# A nanobody against ribosomal protein bS20

The target was bS20, a small ribosomal subunit protein from Bacteria division WOR-3: MLAKKSISSLKRERQNKRRRVRNRSRRAALKTALKRFQTVKSKAEAEKLLDDVQSTIDRSARHNIIHRNTARRLKSRIAREVAQLH

The starting binder was a 124-residue nanobody: QVQLQESGGGLVQAGGSLRLSCAASGRTSTIQVMGWFRQAPGKEREFVAAVDLLGGSTYYADSVKGRFTISRDNAKNTVFLQMNSLKPEDTAVYYCAGSLIADGKDFAEYVDYWGKGTQVTVSS

This is the structural model for those sequences.
Amino acid sequence: MLAKKSISSLKRERQNKRRRVRNRSRRAALKTALKRFQTVKSKAEAEKLLDDVQSTIDRSARHNIIHRNTARRLKSRIAREVAQLH
Amino acid sequence: QVQLQESGGGLVQAGGSLRLSCAASGRTSTIQVMGWFRQAPGKEREFVAAVDLLGGSTYYADSVKGRFTISRDNAKNTVFLQMNSLKPEDTAVYYCAGSLIADGKDFAEYVDYWGKGTQVTVSS
């Protein structure tokens, strides 16, 4: 009994593994977008990336990678920084 | 890129105080959490304190609660660790750390940037 798993238990294990892989990928995508934004040197370059970075942040909030309040504040800080670049 | 630079370490007698500073340079608007770890000789690096730069929440290891205070400046480019009632057991290299995606609860899992460290030595 202890060595044998039910069909529903095995299904849950596969679903949990798929969720962990997706969440790891989504976290990596957010980190990549933020690091790309960190490397731009000019306002023009930052403005080219802004829509993509903000979309990635929104997607991360929809998938509970970050809280929606965190996403809102992060987008505001990034937009303010871009507005202050030359 | 983002760089973290610690300062304020040194030698202090037990019961004394030190204030550590960590200045973040570069494009820092994307950093969500900053904080401090420490490593004593022969031991693993351990969490000390963190502050969530977006919400301001603070977190402390049990061993330092009530003695250490983490804070940040208005520009959010610098964090401080005020260390009071220091004990010889607090002797360590203190590292500033930063994270792009962690909140303060899971900061230790997701450190993206490390400073070079500053030595704190507490003599008895």

The site was a largely helical surface, where target L34, F37 and I78 lay among the basic R27, K31, K35, R73 and R77, with Q38 and E81 offering hydrogen bonds. CDR1 covered the middle, CDR2 lay by target R73, and CDR3 by target K31. Numbering is sequential along each chain, and both chains had an R27.

The complexes were modelled, so every structure and binding outcome here is a prediction. Each step mutated the incumbent, the best design so far.

## CDR1 and the adjoining CDR3

The first step, T to I at position 28 with Y to D at position 110, appeared beneficial to predicted binding and was kept. Binder Y110 had rested against target R27, whereas D110 formed salt bridges with target R27 and K31. Position 28 lost its backbone hydrogen bond to target R77. Either mutation could have supplied the gain.

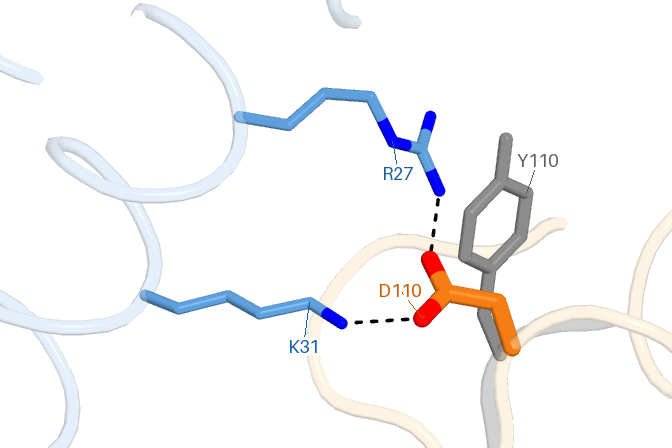
Y to D at position 110, with the old side chain gray, the new one orange, and target R27 and K31 blue. Here and below, any dashes link polar atoms that lie close in one sampled model; the discussion ignores those that don't recur across predictions.

R to H at position 27 with I to V at position 28 was a predicted loss for binding. Binder R27 had hydrogen-bonded to the backbone of target F37, Q38 and V40 and formed a salt bridge with E81. Histidine bonded only to Q38 and E81, probably lacking the reach and charge. Binder V28, like isoleucine, just grazed target R77.

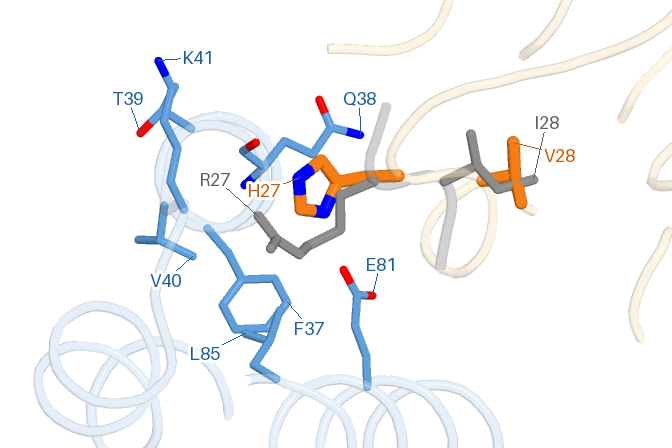
R to H at position 27 and I to V at position 28, with target F37, Q38, V40 and E81.

T to S at position 30 with Y to I at position 113 was strongly unfavorable for modelled binding. Serine kept the hydrogen bond to target Q38 but, lacking threonine's methyl, lost the packing against L34 and Q38. Isoleucine could not replace the tyrosine's hydrogen bond to Q38.

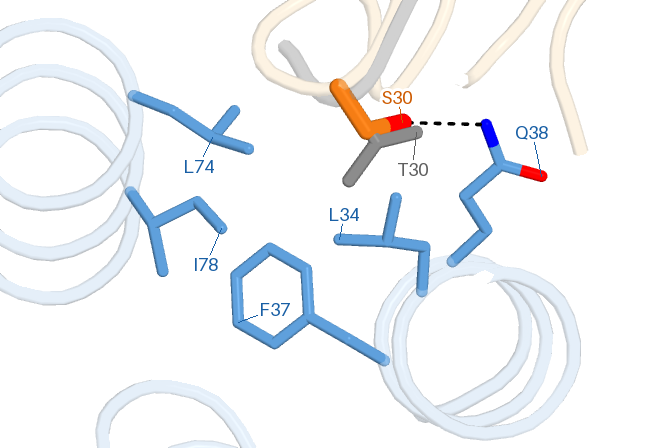
T to S at position 30, with target L34, F37 and Q38.

S to P at position 29 with D to G at position 112 was predicted to make the binder much looser than the incumbent. No reliable binding mode emerged. Binder S29 had hydrogen-bonded to target R77 and E81, and binder D112 had paired with target K31. Proline may also have strained the loop.

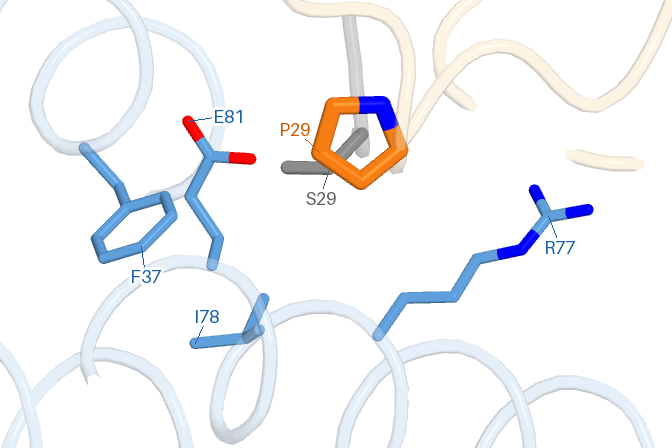
S to P at position 29, with target R77, I78 and E81.

L to Y at position 100 with D to N at position 112 appeared highly detrimental to computed binding. Again the binder could not be placed with confidence. Its L100 had lain against target K31, L34 and K35, where a ring may fit poorly, and asparagine removed the charge that had paired with K31.

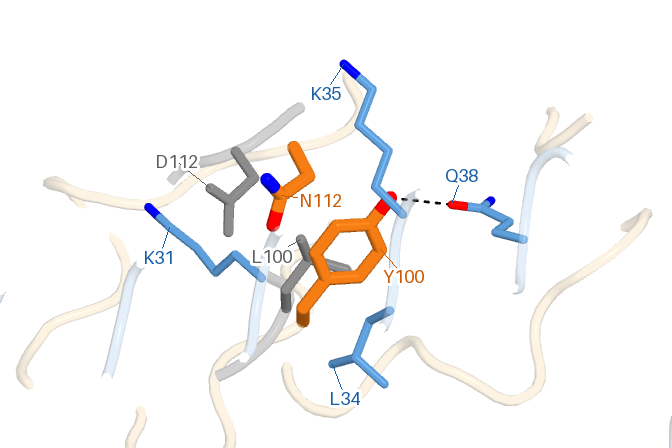
L to Y at position 100 and D to N at position 112, with target K31, L34 and K35.

S to A at position 29 with I to E at position 101 was a predicted gain for binding and gave a new incumbent. Alanine nestled against target R77, I78 and E81, and the binder backbone at 28 and 29 now bonded to E81, suggesting that a small nonpolar residue seated the loop well. Binder E101 exchanged nonpolar packing for a salt bridge with target R27, so the credit could not be divided.

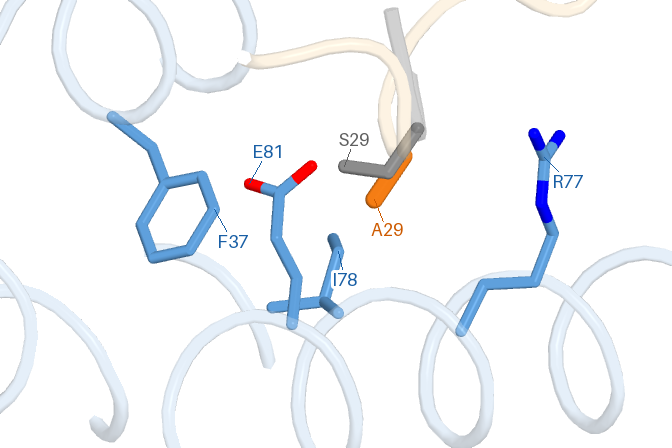
S to A at position 29, with target R77, I78 and E81.

## The flanks under CDR2 and CDR3

S to G at position 57 with D to R at position 110 was favorable for modelled binding, and both were carried forward. Position 57 made no lasting contact, and binder R110 gave up a salt bridge to sit near the like-charged target R27, which hardly explains a gain. The benefit may have been indirect: binder E101 switched from target R27 to K31, and binder K76 gained a backbone hydrogen bond to target R77.

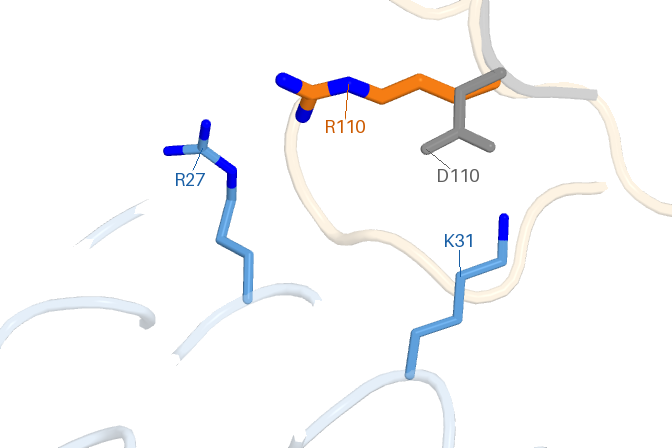
D to R at position 110, with target R27 and K31.

L to Y at position 54 with D to R at position 103 left the binder neither tighter nor looser in the prediction, so the incumbent stayed. Tyrosine kept leucine's contacts with target T70, R73 and L74 and added R77. However, binder A29, I31 and K76 lost their backbone bonds to R77, perhaps offsetting the extra packing. Position 103 stayed off the target.

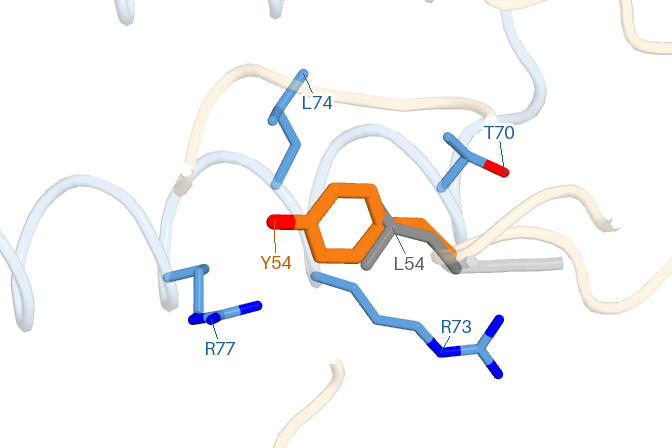
L to Y at position 54, with target T70, R73, L74 and R77.

## Around target R77 and E81, and along CDR3

I to F at position 28 with A to Y at position 29 appeared severely detrimental to predicted binding. Binder F28 found packing against target F37, I78, E81 and V82, but the pose shifted, and binder R27 lost its bonds to the target backbone. Tyrosine was plausibly too large for alanine's niche.

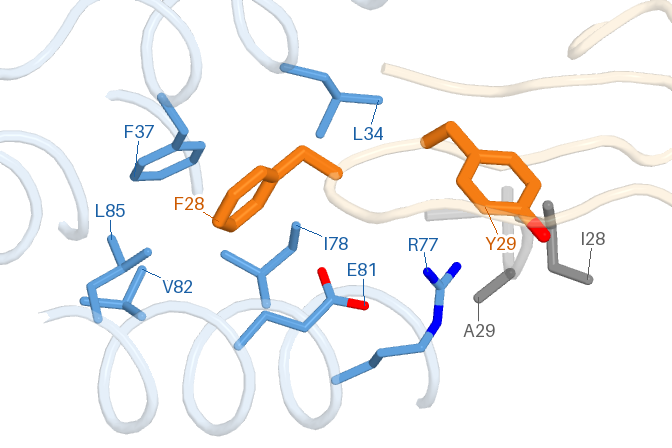
I to F at position 28 and A to Y at position 29, with target F37, R77, I78 and E81 and the old binder laid onto the new pose.

K to I at position 105 with F to K at position 107 was a large loss for computed binding. Neither position touched the target steadily, before or after. Binder K76 lost its bond to target R77, but the contacts did not explain so large an effect.

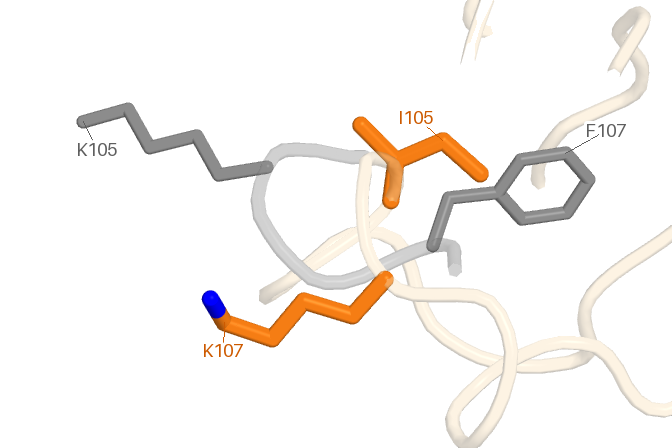
K to I at position 105 and F to K at position 107, with no target residue near enough to draw.

I to T at position 28 with A to S at position 29 was strongly unfavorable for predicted binding. With these starting residues restored, serine packed much as alanine had, but both backbone bonds to target E81 gave way to one from the serine side chain. Binder R27 also lost its bond to target F37, suggesting a less well seated loop.

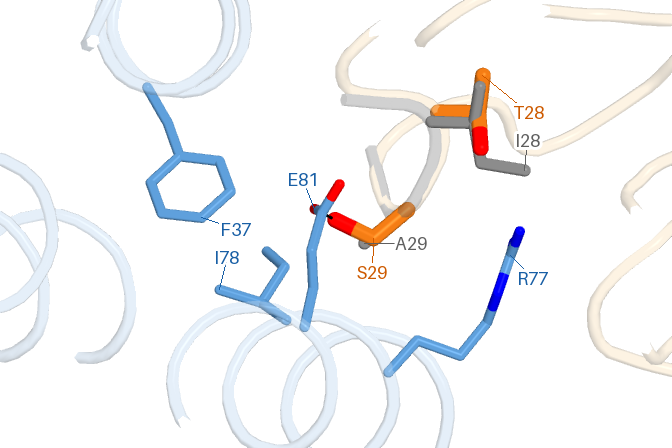
I to T at position 28 and A to S at position 29, with target F37, R77, I78 and E81.

I to F at position 28 with L to F at position 100 was expected to make the binder far looser than the incumbent. Binder F28 added a backbone bond to target R77, and binder F100 added target Q38 to leucine's contacts with K31 and K35. These additions left the loss unexplained.

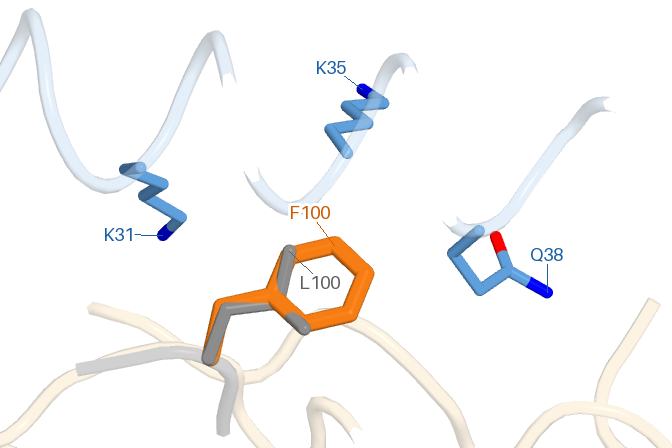
L to F at position 100, with target K31, K35 and Q38.

## From target Q38 across to R73

R to W at both positions 27 and 110 appeared very detrimental to modelled binding. No dependable pose was found. Binder R110 had made no attractive contact, so the likelier cause was position 27, where tryptophan could not reproduce arginine's combination of bonds to the target backbone and a salt bridge with E81.

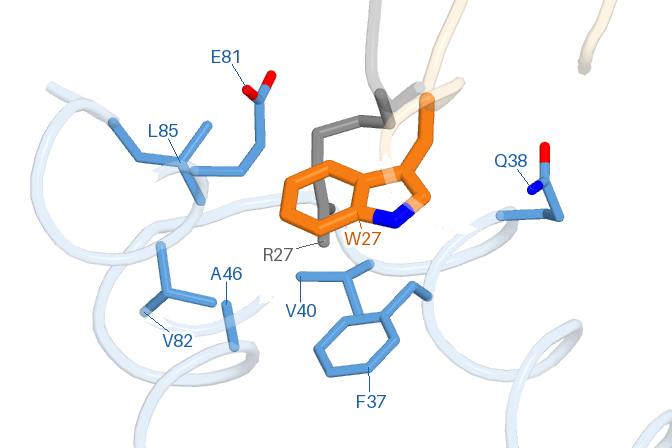
R to W at position 27, with target F37, V40 and E81.

R to L at position 27 with Y to M at position 113 was a predicted loss for binding. Leucine lay against target Q38, V40, E81 and L85 but made none of arginine's polar bonds, while methionine only brushed Q38, where tyrosine had hydrogen-bonded. Packing alone seemed an incomplete substitute.

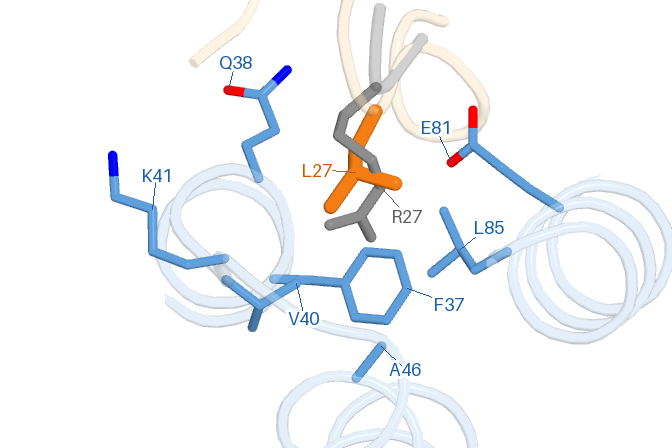
R to L at position 27, with target Q38, V40, E81 and L85.

I to V at position 31 with L to F at position 100 was highly unfavorable for computed binding. Binder positions 31 and 76 lost their backbone bonds to target R77, and phenylalanine kept target K35 but lost K31. Either change could have been costly.

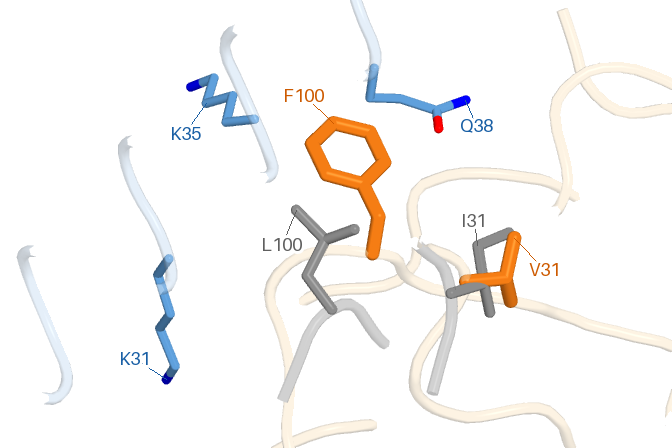
I to V at position 31 and L to F at position 100, with target K31, K35 and Q38.

G to S at position 55 with L to I at position 100 was predicted to make the binder looser than the incumbent. Position 55 still only skimmed target R73. Isoleucine added contact with target L34, and binder D112 gained a salt bridge with target K35, but binder K76 lost its bond to target R77. No clear cause stood out.

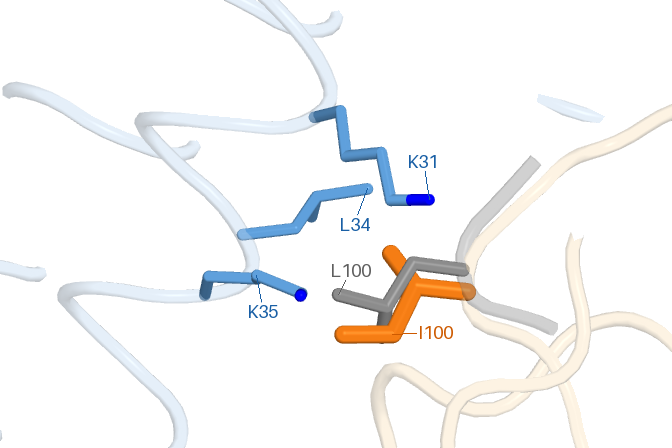
L to I at position 100, with target K31, L34 and K35.

R to N at position 27 with Y to R at position 113 appeared sharply detrimental to predicted binding. The binder's placement became uncertain. Asparagine, short and neutral, probably could not span the target backbone and E81, and the tyrosine that had bonded to target Q38 was gone too.

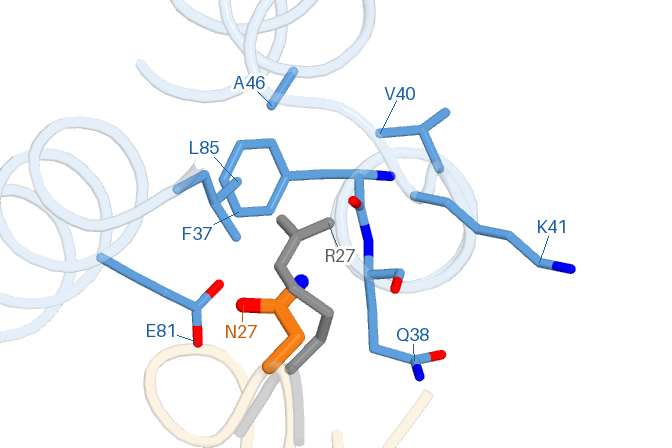
R to N at position 27, laid onto the earlier design's pose, with target F37, Q38, V40 and E81.

L to F at position 54 with E to T at position 101 was a large loss for modelled binding. Like tyrosine earlier, phenylalanine reached target R77 while binder A29, I31 and K76 lost their bonds to it. Threonine touched target L30 and K31 without a salt bridge. Since the tyrosine step had been neutral, the missing charge was a plausible cause.

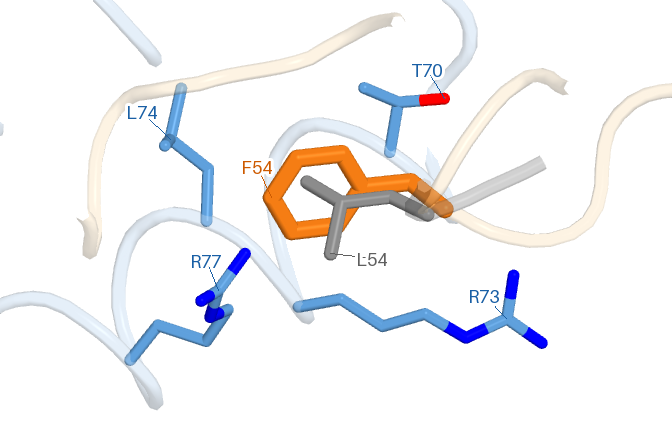
L to F at position 54, with target T70, R73, L74 and R77.

## The whole interface

The best design came from the seventh step and was predicted to bind far better than the start. It carried I28, A29, G57, E101 and R110, and its interface was modelled with confidence.

Its sequence was: QVQLQESGGGLVQAGGSLRLSCAASGRIATIQVMGWFRQAPGKEREFVAAVDLLGGGTYYADSVKGRFTISRDNAKNTVFLQMNSLKPEDTAVYYCAGSLEADGKDFAERVDYWGKGTQVTVSS

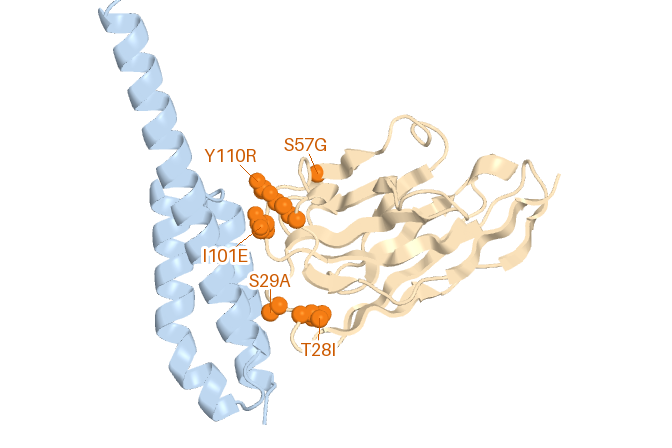
The final complex, with the target pale blue, the binder pale orange, and side chains that differ from the start as orange spheres.

Because mutations came in pairs, preferences at single positions remain inferences. In CDR1, the predictions favored arginine at 27 to link target E81 with the backbone of F37 and V40, isoleucine at 28, a small alanine at 29, threonine at 30 against the hydrophobic patch, and isoleucine at 31. Together these presented the loop's backbone to target R77 and E81.

On the flanks, they favored leucine at binder position 100, acids at 101 and 112 facing target K31, and tyrosine at 113 bonding to target Q38. Leucine sufficed at binder position 54, and 110 did not need a complementary charge. They argued against replacing binder R27, placing rings at 28, 29 or 100, and assuming that CDR3 residues away from the target are free to change.